Student: A leucine near the start of the target chain lies against the binder's second helix. What are these two proteins?

The target is a DUF2795 domain-containing protein: MPEVKLSRIEAVFADLEYPVTTDQAAAELEDTTLLLADGERNLGALIERSGSDRFESAADLKSELHNVLPREAVGEPYQSEGEG

The starting design is: SKEYLRELFKSYPEGDNRAIIREYAAEILELGSEKAYEEAEKAIEEVKKKYSSPNERSKALEEKYKEILEKYQ

Modelled complex:
Amino acid sequence: MPEVKLSRIEAVFADLEYPVTTDQAAAELEDTTLLLADGERNLGALIERSGSDRFESAADLKSELHNVLPREAVGEPYQSEGEG
Amino acid sequence: SKEYLRELFKSYPEGDNRAIIREYAAEILELGSEKAYEEAEKAIEEVKKKYSSPNERSKALEEKYKEILEKYQ
């Protein structure tokens, strides 16, 4: 199962064929784990949370991921497991 | 400088990409390079002096941290 750090996600996104739909990108990356400082995230699941229907480039996808990450850090809608 | 990066890891306070900077700082901490730590700390001071806008600072810092990661990984 591929694990990637945030600094490497654009290279991962570059391997996709663009334009790519949100569903296609999420499916292609559903086995990829994003390693963040406070834990792991499923990269496909993060992509599903974007507001876009499709992405025209790796930079476009990276930009949308950056918008999702602040919301993910506060635990919405990923909160169901966070009761420790 | 390692302690400074740990503080940044917990929260970077400014700019639209502050979460990204926090993540890159954590990656830099994992490198185990005092030189990388010094460059990362110095980069924060430089962007604070050069830019008054939070988004300009964080954008510049993101680029500097990515360069550090490329240089030392």

Tutor: The design is a 73-residue helical minibinder, and that leucine is the target's L6, which meets binder I20, E23 and Y24. Everything described here, structures and outcomes alike, comes from computational prediction, and real binding may differ.

Student: What happens with I20->N/Y24->I in the binder?

Tutor: This mutant is predicted to be strongly deleterious. In the starting design, I20 rests against target L6, H66 and L69, and Y24 against target L6 and S7. The mutant cannot be placed reliably on the target. Lost nonpolar cover around L6 is a plausible cause, though neither replacement can be blamed alone.

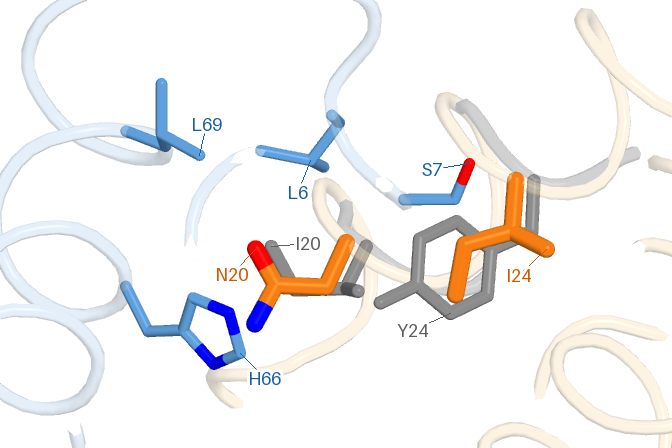
I20->N/Y24->I laid onto the earlier pose, with old side chains gray, new ones orange, and target L6, S7, H66 and L69 blue. Each close-up shows one of several predicted models, with close polar atoms joined by dashes; the text counts only contacts that most of the models share.

Student: How does F9->W/E27->G fare?

Tutor: It is predicted to diminish binding sharply. Binder F9 touches target A37, while E27 lies along target K5 and hydrogen bonds to the backbone of L6 and S7 and to the S7 side chain. No dependable arrangement emerges for the mutant. Glycine cannot supply those bonds and may loosen helix 2, and tryptophan's bulk could also contribute.

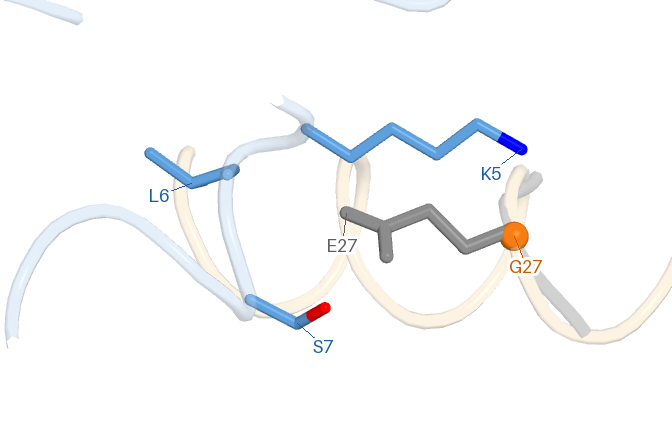
E27->G laid onto the earlier pose beside target K5, L6 and S7.

Student: And E30->D/Q73->R?

Tutor: The prediction is again strongly deleterious. Binder E30 forms a salt bridge with target K5, and Q73 only grazes target S7 and R8. The mutant's placement is uncertain, but the shorter aspartate might miss K5, or the arginine might repel R8.

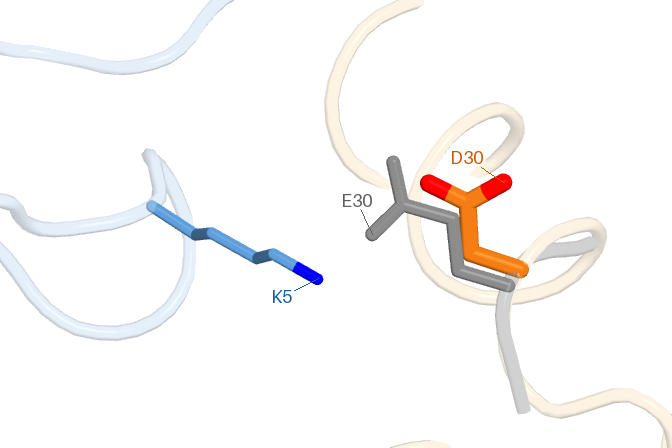
E30->D laid onto the earlier pose beside target K5.

Student: What about A19->F/E23->N?

Tutor: That pair is predicted to boost binding greatly, giving the best design so far. A19 has no stable contact, whereas F19 reaches target L36 and L69. Like E23, N23 sits against target L6 and L36 and hydrogen bonds to the A37 backbone, but it puts no negative charge beside target D38. The binder shifts, and its E27 no longer packs against target S7. Both added nonpolar contact and reduced repulsion could explain the gain.

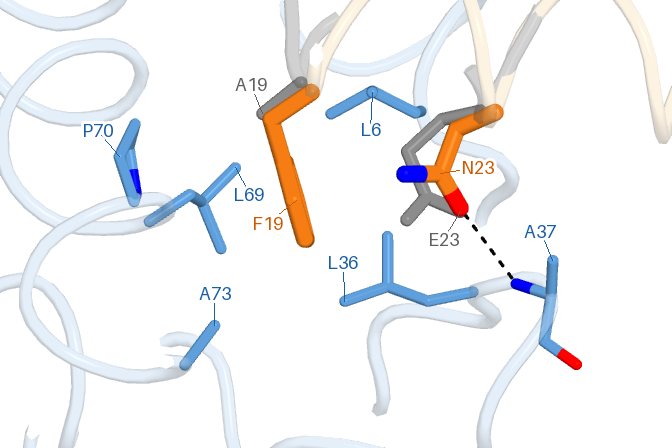
A19->F/E23->N with target L6, L36, A37, L69, P70 and A73.

Student: Building on that, what does I20->M/E30->W do?

Tutor: It is predicted to be neutral, so neither replacement is kept. M20 touches target L6 and H66 just as isoleucine does. E30 has no lasting partner in this background, while W30 lies against target K5, L35 and L36. The binder moves, however, and its F19 leaves target L36, so gains and losses may cancel.

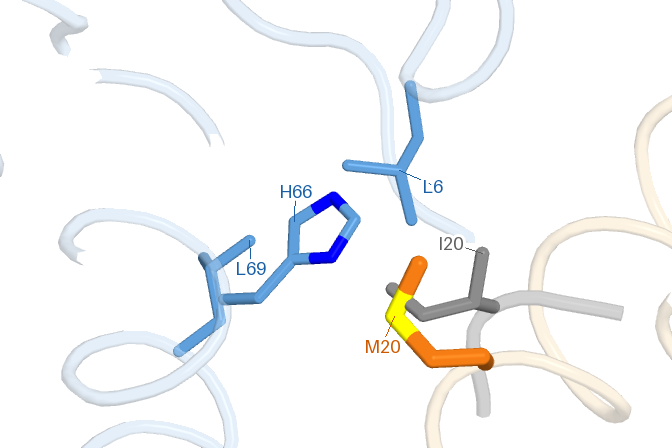
I20->M with target L6, H66 and L69.

Student: What comes of R22->E/K66->T?

Tutor: This one is predicted to be beneficial and becomes the best design so far. Binder position 22 makes no consistent contact with either side chain. Binder K66, on helix 4, sits near target K62, and threonine removes that pairing of positive charges without adding a contact. Relief of repulsion is a reasonable inference, though E22 may contribute.

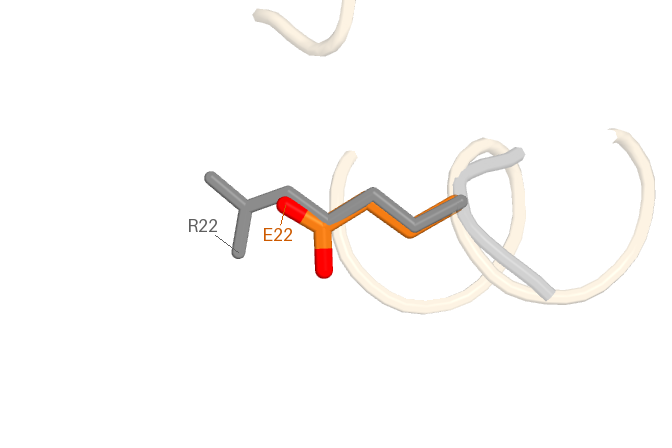
R22->E, with no target residue near enough to draw.

Student: Suppose the replacements are N23->D/E70->K.

Tutor: Binding is predicted to diminish. D23 retains the contacts with target L6, L36 and the A37 backbone, and binder position 70 has no steady partner before or after. The contacts do not explain the drop, although a negative charge may be unwelcome among those leucines.

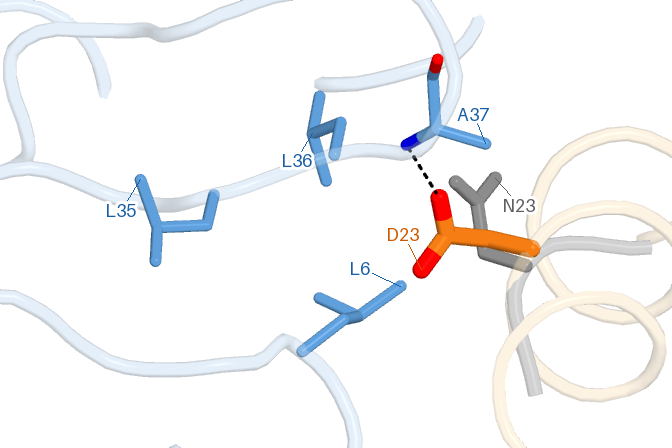
N23->D with target L6, L35, L36 and A37.

Student: And N23->Q/E62->T?

Tutor: It is predicted to be deleterious. Q23 keeps the asparagine's contacts, and binder position 62 only brushes target H66 either way. Binder I20 and Y24 even gain contacts, so the cause is unclear. The longer amide may simply fit less comfortably.

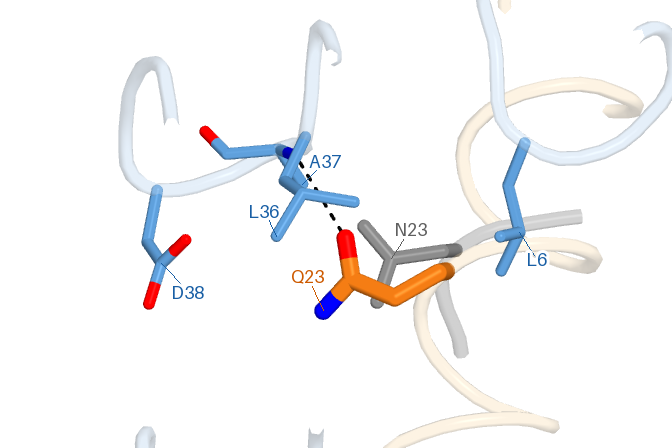
N23->Q with target L6, L36, A37 and D38.

Student: What is expected of F19->E/N23->S?

Tutor: It is predicted to diminish binding greatly. In the best design so far, F19 covers target L36, L69, P70 and A73. Glutamate trades that for a salt bridge with target R41, while approaching the like-charged D38. S23 preserves the asparagine's contacts, which suggests that uncovering the nonpolar patch is the larger cost.

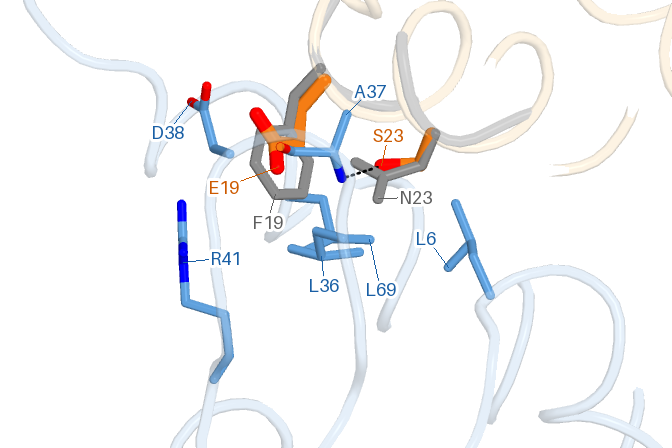
F19->E/N23->S, with the old binder laid onto the new pose, beside target L6, L36, A37, D38, R41 and L69.

Student: How about I20->Q/E62->L?

Tutor: A strongly deleterious effect is predicted. Q20 hydrogen bonds to target H66 but gives up isoleucine's contact with L6, and binder L62 loses the glutamate's faint touch on H66. Binder F19 now reaches target L6, apparently without making up the difference.

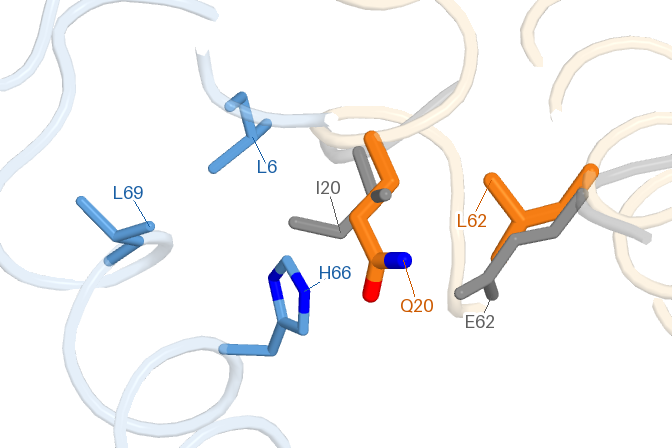
I20->Q/E62->L with target L6, H66 and L69.

Student: What does I20->N/E62->T give?

Tutor: This mutant is predicted to diminish binding. N20 hydrogen bonds to the backbone of target H66 and lies against H66 and P70, while binder T62 still only skims H66. Binder F19 and Y24 gain contacts, but positions 20 and 23 both come away from target L6, which may matter more.

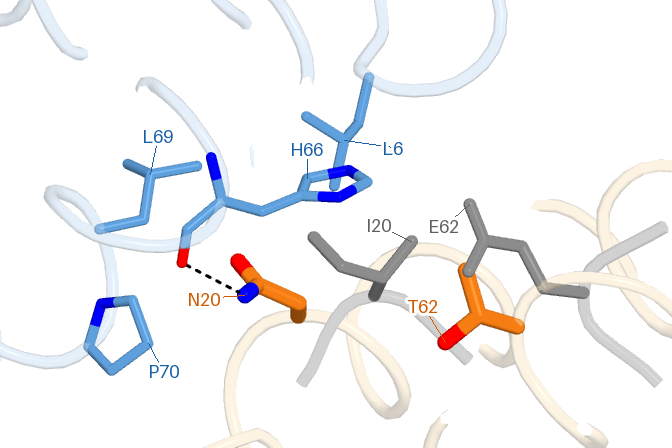
I20->N/E62->T with target L6, H66, L69 and P70.

Student: And E45->K/T66->F?

Tutor: It is predicted to boost binding, and both replacements enter the best design so far. Binder position 45, on helix 3, has no stable target contact in either form. T66 has none either, but F66 settles against target S7, and binder E70 gains a salt bridge with target R8. The ring plausibly helps helix 4 engage, although its effect is not separated from that of K45.

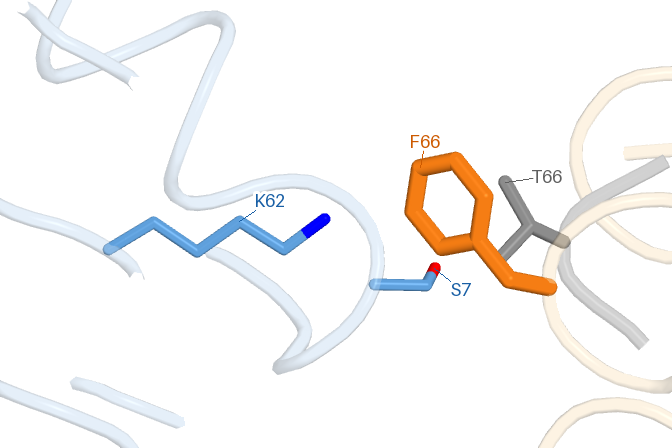
T66->F with target S7 and K62.

Student: From there, what about N23->I/F66->Q?

Tutor: That is predicted to be highly deleterious. I23 still touches target L6 and L36, but its side chain cannot hydrogen bond to the A37 backbone. Q66 exchanges the contact with target S7 for a hydrogen bond to target K62. Binder E70 also loses its salt bridge, and F19 leaves target L36 while gaining P70, so the damage may be spread over both helices.

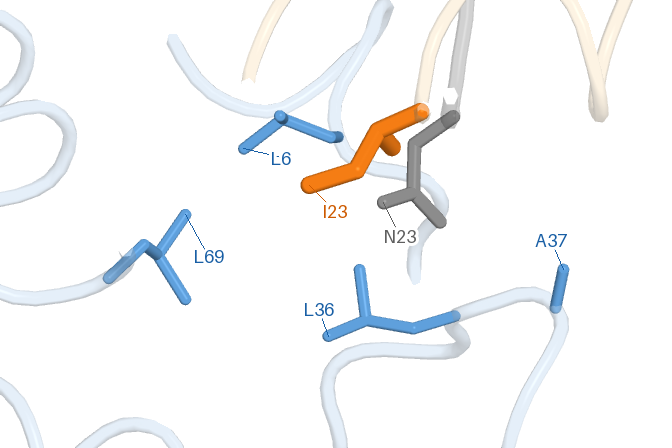
N23->I with target L6, L36, A37 and L69.

Student: How does R18->V/I20->T do?

Tutor: The prediction is diminished binding. Neither side chain at binder position 18 engages the target consistently. T20 hydrogen bonds to target H66 but lets go of L6, as glutamine and asparagine do. A polar bond to the histidine seems a poor substitute for covering the leucine.

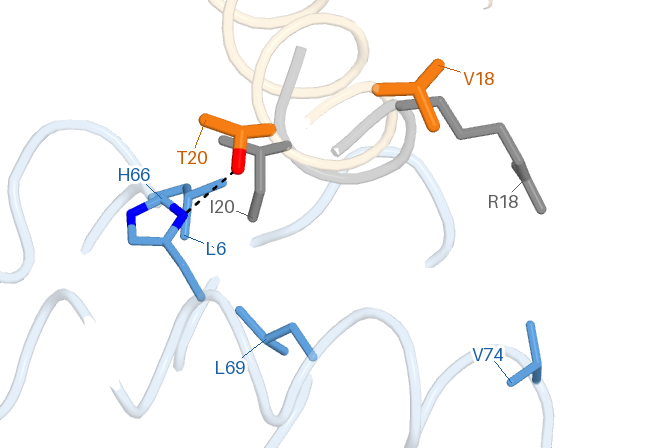
R18->V/I20->T with target L6, H66, L69 and V74.

Student: What of N17->S/N23->E?

Tutor: It is predicted to be deleterious. Binder position 17, in a loop, has no regular partner either way. E23 keeps the asparagine's contacts but returns a negative charge to the neighbourhood of target D38, supporting the idea that this spot prefers an uncharged side chain.

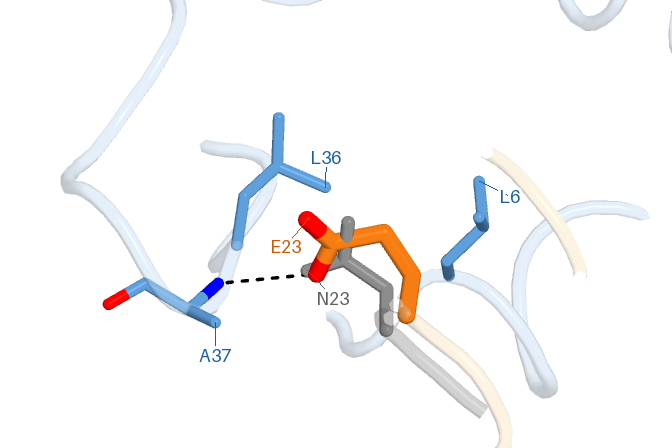
N23->E with target L6, L36 and A37.

Student: And I20->E/N23->S?

Tutor: Binding is predicted to diminish steeply. E20 hydrogen bonds to target H66 and loses L6. Here S23 touches only target L6, giving up L36 and the A37 backbone bond. Binder A26 gains a contact with A37, which probably cannot offset losses at both positions.

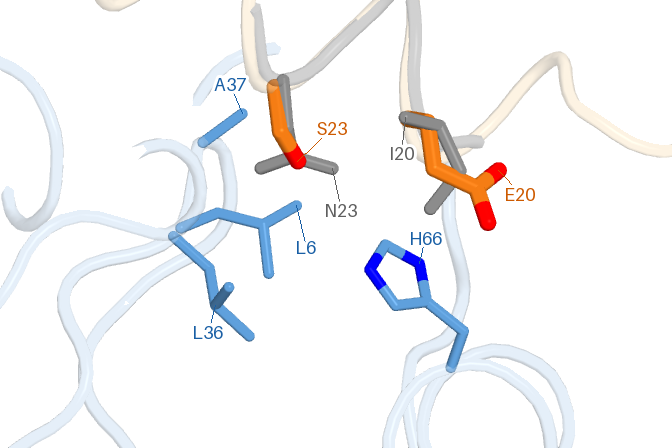
I20->E/N23->S, with the old binder laid onto the new pose, beside target L6, L36, A37 and H66.

Student: Which design comes out best overall?

Tutor: The one carrying A19->F/R22->E/E23->N/E45->K/K66->F. It is predicted to bind far better than the start, with a confidently modelled interface.

Its sequence is: SKEYLRELFKSYPEGDNRFIIENYAAEILELGSEKAYEEAEKAIKEVKKKYSSPNERSKALEEKYFEILEKYQ

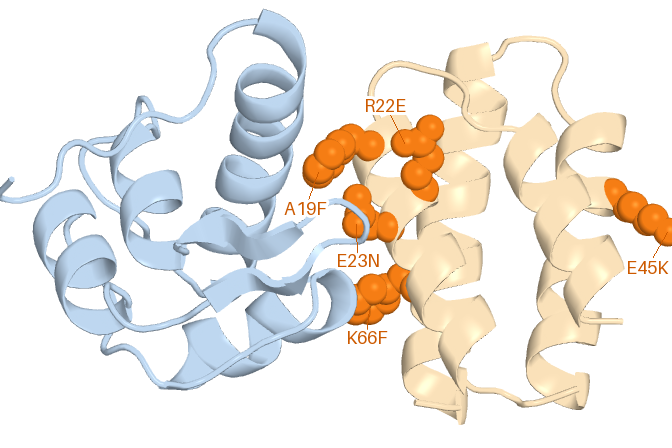
The final complex, with the target pale blue, the binder pale orange, and side chains that differ from the start as orange spheres.

Student: So what does this target want from a binder?

Tutor: The predictions favor a helix 2 that covers the target's nonpolar surface: phenylalanine at 19 against target L36, L69 and A73, and isoleucine, or perhaps methionine, at 20 against target L6 and H66. At 23 they favor asparagine, a short, uncharged side chain that bonds to the target's A37 backbone. The best design also keeps Y24 over target L6 and S7, E27 hydrogen bonded to those same residues, and E30 paired with target K5, although no mutant isolates their contributions.

Helix 4 adds support, with binder F66 and L69 against target S7, E62 bonded to target H66, and E70 paired with target R8. Just beyond it, binder Q73 bonds to target S7 and R8.

The predictions disfavor a charge in place of the ring at 19, polar residues at 20, acidic, longer or purely nonpolar side chains at 23, and probably a positive charge facing target K62. In these mutants, a new hydrogen bond or salt bridge does not appear to repay lost contact with the target's leucines.